Mutating a nanobody against an NTF2 domain-containing protein

A tyrosine on a helix stood out at this site, approached by both CDR1 and CDR3 of the starting nanobody. It belonged to the target, an NTF2 domain-containing protein from Gloeophyllaceae. All structures and outcomes here were predicted by a model, and none came from an experiment.

Target sequence: MAANDATLISLAEWTKCYFIPLVDRSSDSNLQDAFRLFFSRQPTLFVNGMRITAGGYMALLQRGFVQETPTSVTFENVVVVPESDDSQLAGSVGFFFTTKVNGDTDSRSISSCVNIVIGQDSTLEGPGDIDRRRVTNMSQVILDNGTNPLVVKISADRFTVVD

Starting nanobody: QVQLVETGGGLVQAGGSLRLSCAASGNIDYIYAMGWYRQAPGKQRELVAAIITNVTKLYADSVQGRFTISRDNAKNAVYLQMNSLTPEDTAVYFCNASLDSRLGSYTASYYWGQGTQVTVSS

Co-folded model of the target and the binder:
């Protein structure tokens, strides 16, 4: 009982719609909910060449975008490679995004290239035409105001970069 | 069941303006995103503008600066103000809503309106 391709938004549109709430922390979004709508249960995640846990990535997002609303989120150079033919059910998406986070006198900018692999989560159930797409693999390069955010010393907890 | 009803299409001269409206009704849980897609004859349906989580606006490059999307949360409605229209904007405009099931699985369902014709004459 999977949604057919005619009712789904494209892989590119899905990526934009479900990625934005991870990096735009406006009042109506909940990071945990956004994470569950975007990622599979055990995603493989790399940031700046380092394997990172899902909890570590959530902590990175929380610190990077906490208490600030970016003035813009811009996507560029979206590339989509469907897993088969022109199907929108699974595939790889690569994109570049930028955000500007409004500060008092100086703006803080974030630039990132992201590659994701989107698959179908067959365990999702619901009435009608539901979307079972989830990200199983993500590799991200991210520069926060000219610096590598993973180099910042992080307090000891389970959400930091592994090794 | 959720129904989306579009209004506000029509014929307009180039350089003119139109405002599209879309209201969602029925058994609505949580609307994750609402927006507008368009399809010209012989072309694929494409995103025009969307509001995600009631706050974040996304626009196609071809309409940036000319179109403005807004939302009325109390009415479950979304509006598209279209200014500086050109013949290339001629298409059927479809309202779309993505509803999020908040029950455990966090699944999305999509609903489409029947579309409203926008025709821009030179």
């Amino acid at each position: 009982m999977a949604a057919n391709d005619a009712t789904l938004i494209s892989l590119a549109e899905w990526t934009k719609c479900y990625f934005i709430p991870l990096v735009d922390r406006s009042s109506d979004s909940n990071l945990q909910d956004a994470f569950r709508l975007f990622f599979s249960r055990q995603p493989t995640l790399f940031v700046n060449g380092m394997r990172i846990t899902a909890g570590g990535y959530m902590a990175l997002l929380q610190r990077g975008f906490v208490q600030e609303t970016p003035t813009s989120v811009t996507f560029e150079n979206v590339v989509v490679v469907p897993e088969s033919d022109d199907s929108q059910l699974a595939g790889s998406v690569g994109f570049f995004f930028t955000t500007k986070v409004n500060g008092d006198t100086d703006s803080r900018s974030i630039s990132s290239c992201v590659n994701i692999v989107i698959g179908q989560d067959s365990t999702l159930e619901g009435p009608g035409d539901i979307d079972r797409r989830r990200v199983t693999n993500m590799s991200q390069v991210i520069l926060d105001n000219g610096t590598n955010p993973l180099v910042v010393k992080i307090s000891a907890d389970r959400f930091t970069v592994v090794d | 069941q959720v129904q989306l009803v579009e209004t506000g299409g029509g014929l307009v001269q180039a350089g003119g303006s139109l405002r599209l409206s879309c209201a969602a009704s029925g058994n609505i849980d949580y609307i994750y995103a609402m927006g507008w897609y368009r399809q010209a004859p012989g072309k694929q349906r494409e995103l025009v503008a969307a509001i995600i989580t009631n706050v974040t606006k996304l626009y196609a490059d071809s309409v940036q600066g000319r179109f403005t999307i807004s939302r009325d949360n109390a009415k479950n409605a979304v509006y598209l103000q279209m200014n500086s229209l050109t013949p290339e904007d001629t298409a059927v405009y479809f309202c779309n809503a993505s509803l999020d099931s908040r029950l455990g699985s966090y699944t999305a369902s999509y609903y489409w309106g029947q579309g409203t014709q926008v025709t821009v004459s030179s």

Numbering runs sequentially along each chain, without an antibody scheme. The tyrosine was target Y18. The binder's CDR2 lay along target K16 to S26, while its CDR3 reached target D33, R36 and L37 on one side and the stretch from L124 to R134 on another. Framework residues met target T7, I9 and E13. Each round mutated the template, meaning the best design so far, and was judged against it.

Round 1 made T53Y in CDR2, and predicted affinity was far lower. The threonine had rested against target P21. The tyrosine kept that contact and reached target A34, but binder Y37 lost target E13 and binder Y106 lost target L37. Accommodating the ring may have shifted the binder, and the mutation was dropped.

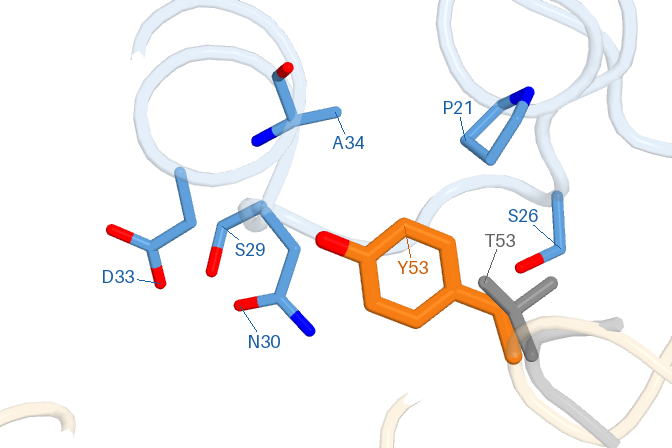
T53Y, with the old side chain in gray, the new one in orange and target residues, including P21, N30 and A34, in blue. Throughout, dashed lines are the polar contacts of just the one model drawn; a bond that most other predictions lack is treated as absent in the text.

In round 2, A108K in CDR3 left predicted affinity about the same. Like alanine, lysine touched target Y18 and paired its backbone with that of target D131. It added hydrogen bonds to the backbone of target L37 and R133, but its charge sat near target R134, perhaps cancelling the benefit. The template stayed.

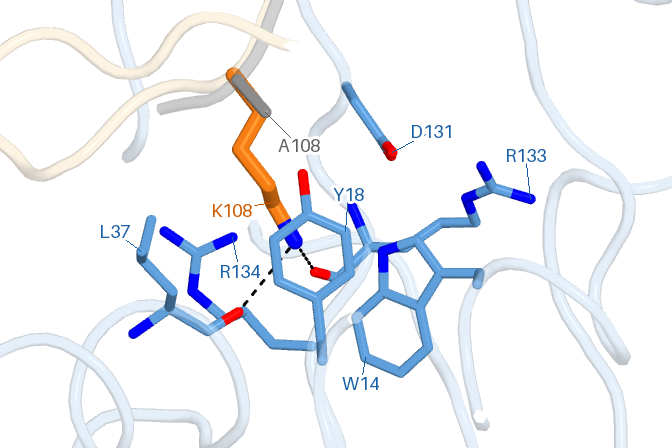
A108K beside target Y18, L37, D131, R133 and R134.

Round 3 tried G104S/A108V in CDR3, which outperformed the template in silico and replaced it. Position 104 had no lasting target contact before or after, and valine kept alanine's contacts with target Y18 and D131. A branched side chain may have suited that paired backbone, though neither mutation was tested alone. Binder Y32 gained a hydrogen bond to target C17 and binder R102 a salt bridge to target D33, but both had appeared in round 2 without benefit.

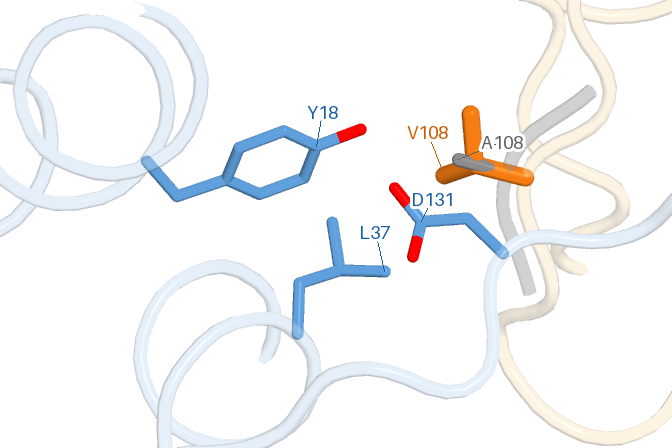
A108V with target Y18, L37 and D131.

Round 4 introduced R102Y/Y110R in CDR3 and underperformed badly in silico. Binder Y110 had nestled against target T7, L8 and I9 and hydrogen-bonded to target Y18 and D131, while binder R102 had paired with target D33. The variant could not be placed reliably, so its contacts were unknown. Losing either set of interactions could have contributed.

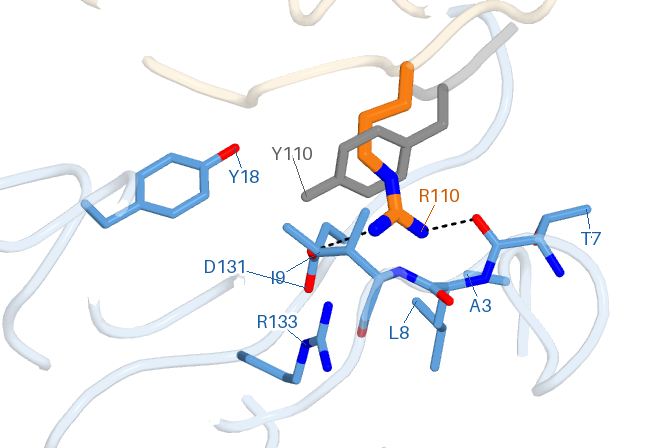
Y110R with target T7, L8, I9, Y18 and D131.

With T53E/Y106M, spanning CDR2 and CDR3, round 5 came out level with the template in silico and was not kept. Glutamate, like threonine, only grazed the target. Methionine lost the tyrosine's hydrogen bond to target D33, yet still lay against D33, R36 and L37 and kept the backbone bond to target R134. The hydroxyl appeared dispensable.

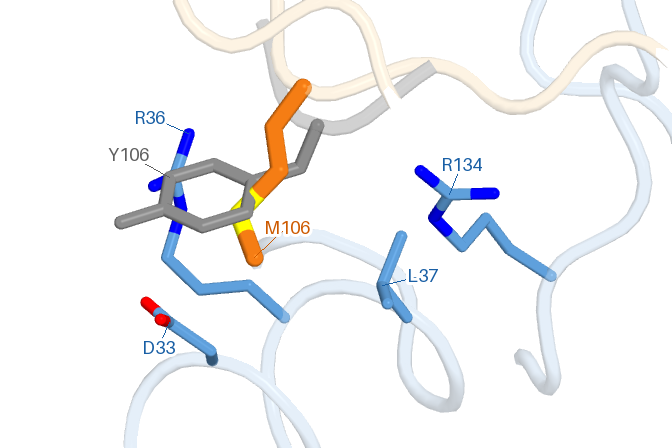
Y106M near target D33, R36, L37 and R134.

Round 6 tested T53K, with no real change in predicted affinity. Lysine turned a marginal contact into a salt bridge with target D28, while binder R102 lost its bridge to target D33 and binder Y32 its bond to target C17. The trade seemed even, and T53 remained. Flexible chains of either charge apparently fitted where a rigid ring had not.

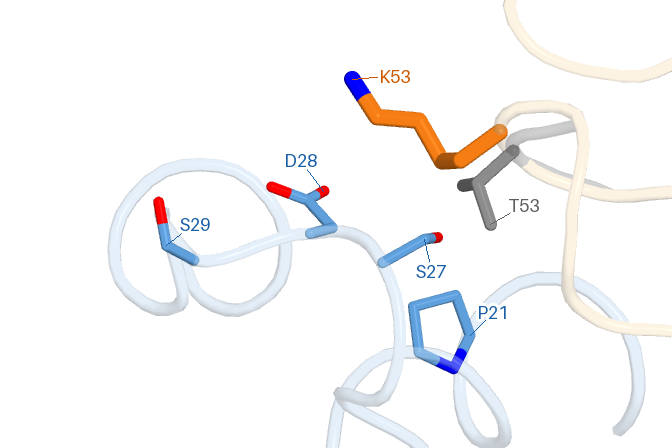
T53K among target P21, S27, D28 and S29.

Y106L, in round 7, also matched the template in silico and was set aside. Leucine covered target D33, R36 and L37 and preserved the backbone bond to target R134, giving up the hydrogen bond to D33. This single mutation suggested that the position did not need an aromatic ring.

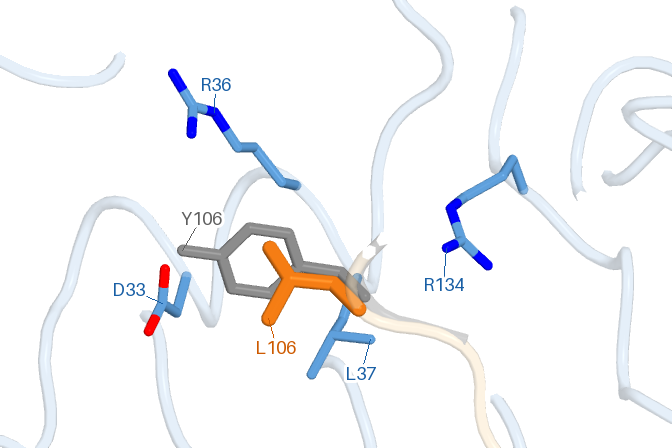
Y106L beside target D33, R36, L37 and R134.

Round 8 combined D100K/Y106G in CDR3, and predicted affinity held steady, leaving the template in place. Lysine stayed against target L37 and formed a salt bridge to target D33 as binder R102 lost its own. Glycine shed all of the tyrosine's side-chain contacts but retained the backbone bond to target R134. Either those contacts mattered little or gains elsewhere made up for them.

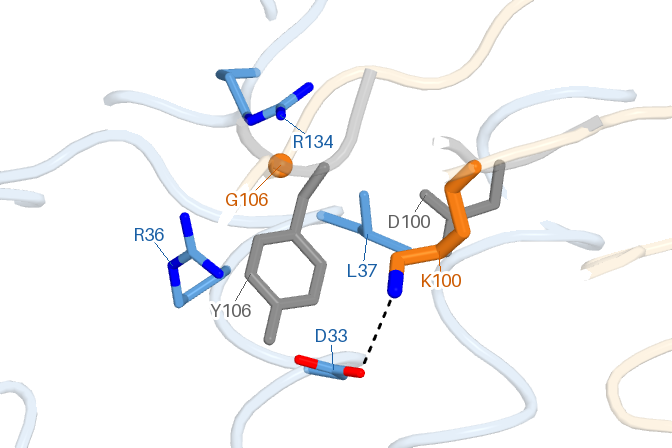
D100K/Y106G with target D33, R36, L37 and R134.

In round 9, Y30T/Y110M gave much lower predicted affinity. Position 30, in CDR1, made no persistent target contact in either form. Methionine at 110 still met target L8 and D131 and gained a backbone bond to target D129, but it lost target T7 and I9 and the hydrogen bonds to Y18 and D131. Having neither ring nor hydroxyl, it was the likelier cause.

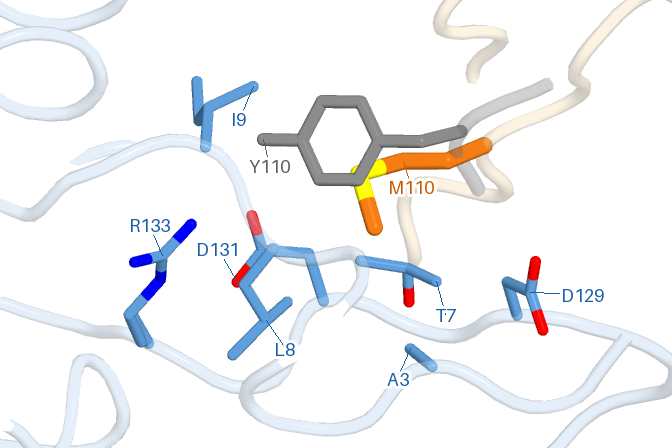
Y110M among target T7, L8, I9, D129 and D131.

Round 10 made S109T/Y110G in CDR3, which underperformed in silico by a wide margin. Binder S109 had only brushed target P127, D129 and I130, whereas glycine at 110 removed a well-embedded ring. No trustworthy pose emerged to explain the result. Still, every variant lacking Y110 had fared far worse, which implicated that tyrosine even though it was never mutated alone.

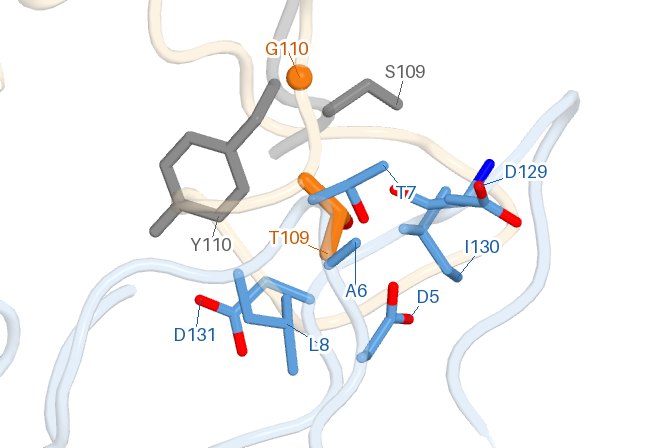
S109T/Y110G laid onto the template's pose, with target T7, L8, D129, I130 and D131.

Round 11 made T56S in CDR2. Predicted affinity was higher, and the variant became the template. Serine kept the hydrogen bond to target D24 and gave up threonine's contact with target I20. Meanwhile binder I52 regained target P21, and binder Y110 formed a backbone bond with target D129. Removing a methyl group may have let the loop settle while sparing the useful hydroxyl.

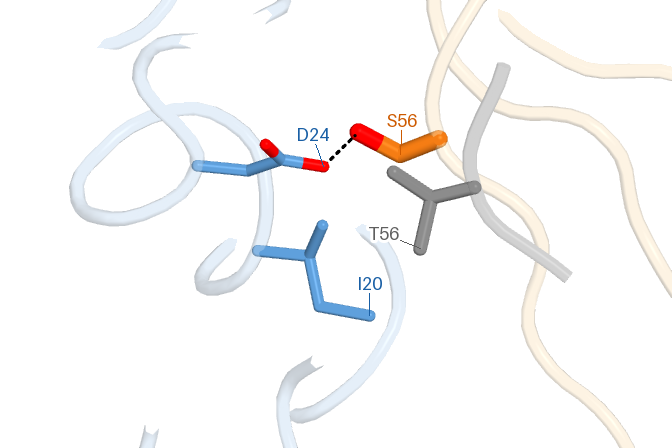
T56S next to target I20 and D24.

For Y106N in round 12, predicted affinity was essentially unchanged, and tyrosine was retained. Asparagine let go of target D33 and L37, hydrogen-bonded to target R36 and kept the backbone bond to target R134. That bond had survived every substitution here, suggesting that the main chain mattered more than the side chain.

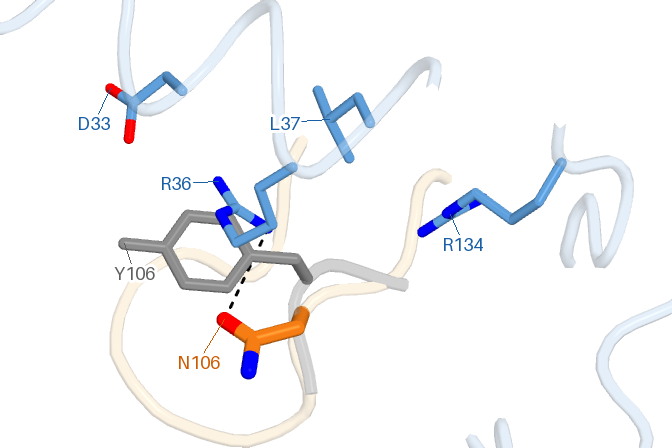
Y106N with target D33, R36, L37 and R134.

Round 13 paired mutations in CDR2 and CDR3, L58I/S109L, and performed on a par with the template in silico. Isoleucine stayed against target K16 and I20, exchanging target F75 for C17. Leucine at 109 traded a hydrogen bond to the backbone of target P127 for contact with target D129 and I130. These looked like balanced swaps, and neither was carried forward.

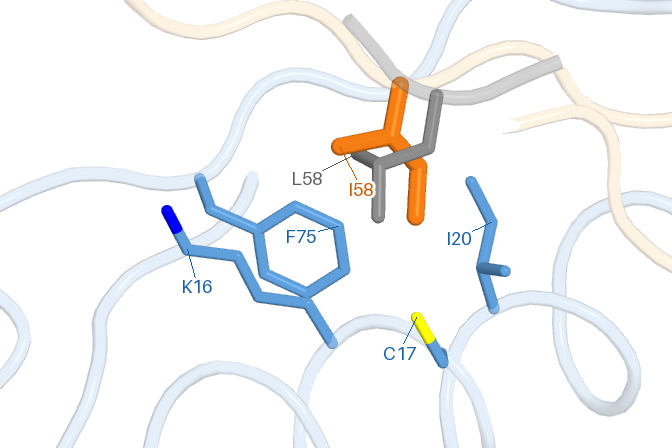
L58I beside target K16, C17, I20 and F75.

In round 14, S98H/S105E in CDR3 outperformed the template in silico, and both mutations were kept. Serine 98 had scarcely reached target Y18, whereas histidine lay against target C17 and Y18 and hydrogen-bonded to the latter. Position 105 went from glancing contacts to resting on target G126. Elsewhere, binder D100 gained a salt bridge to target R36, despite nearing target D33, and binder T107 bonded to the backbone of target D131. Filling space beside Y18 plausibly helped, but the credit could not be divided.

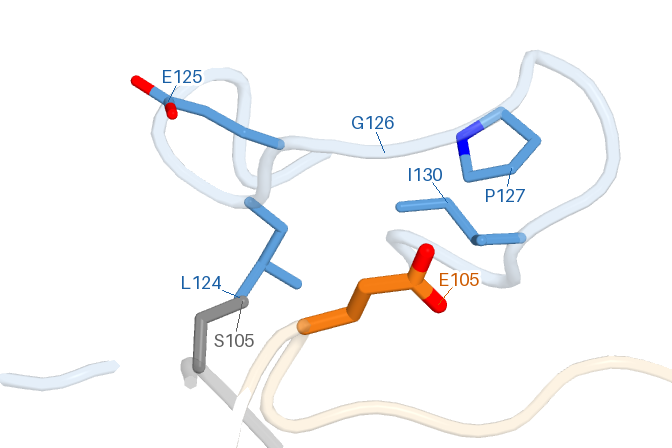
S105E near target L124, E125, G126 and P127.

Round 15 brought D100V/T107L in CDR3, and predicted affinity hardly moved, so the template stood. Valine kept contact with target L37, losing both the attraction to target R36 and the repulsion from target D33. Leucine remained against target L124 and I130 and added E125, but forfeited threonine's hydrogen bonds to target D131 and R134. Added nonpolar contact may have offset the lost polar bonds.

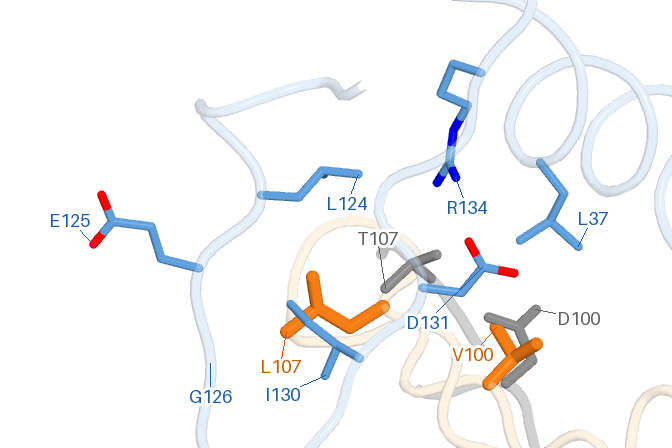
D100V/T107L with target L37, L124, E125, I130, D131 and R134.

L58S/D100S, in round 16, underperformed in silico and was discarded. Leucine had covered target K16, C17, I20 and F75, a patch that serine hardly reached, and serine at 100 made no stable contact. Since position 100 had tolerated lysine and valine, the uncovered patch seemed the likelier cause. However, those residues had both kept target L37, so losing that contact may also have counted.

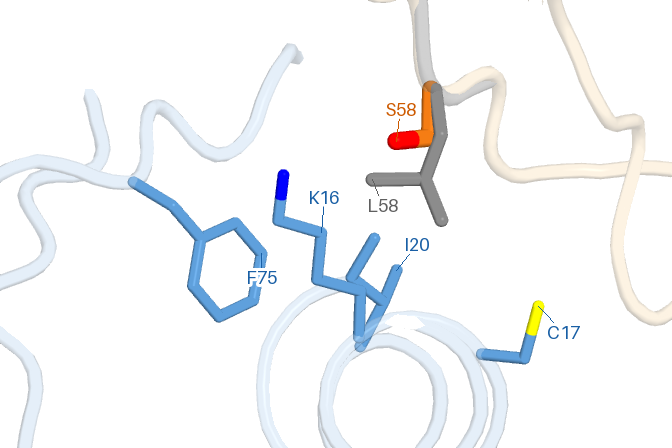
L58S with target K16, C17, I20 and F75.

The best design overall was the template from round 14, carrying T56S/S98H/G104S/S105E/A108V. Its predicted affinity was far higher than the starting nanobody's, and its interface was modelled with confidence.

Final nanobody: QVQLVETGGGLVQAGGSLRLSCAASGNIDYIYAMGWYRQAPGKQRELVAAIITNVSKLYADSVQGRFTISRDNAKNAVYLQMNSLTPEDTAVYFCNAHLDSRLSEYTVSYYWGQGTQVTVSS

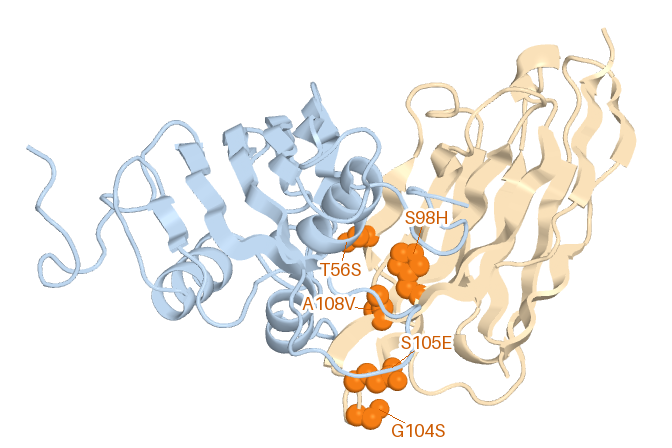
The whole final complex, with the target in pale blue, the binder in pale orange and the side chains that differ from the start as orange spheres.

Taken together, the predictions favored a binder built around target Y18 and D131. They favored tyrosine at binder position 110, lying against target T7 to I9 and hydrogen-bonding to D131, with valine at 108 and histidine at 98 beside Y18, although those two each arrived with a partner mutation. In CDR2 they favored a small hydroxyl side chain at 56 facing target D24, and leucine or isoleucine at 58 over target K16 and I20.

Backbone hydrogen bonds from binder 106 and 108 to target R134 and D131 persisted, while the side chain at 106 could vary widely, and new salt bridges from 53 or 100 brought no net predicted gain. The changes to avoid, on this computed evidence, were replacing binder Y110, putting a bulky ring at 53, and trimming 58 and 100 together to serine.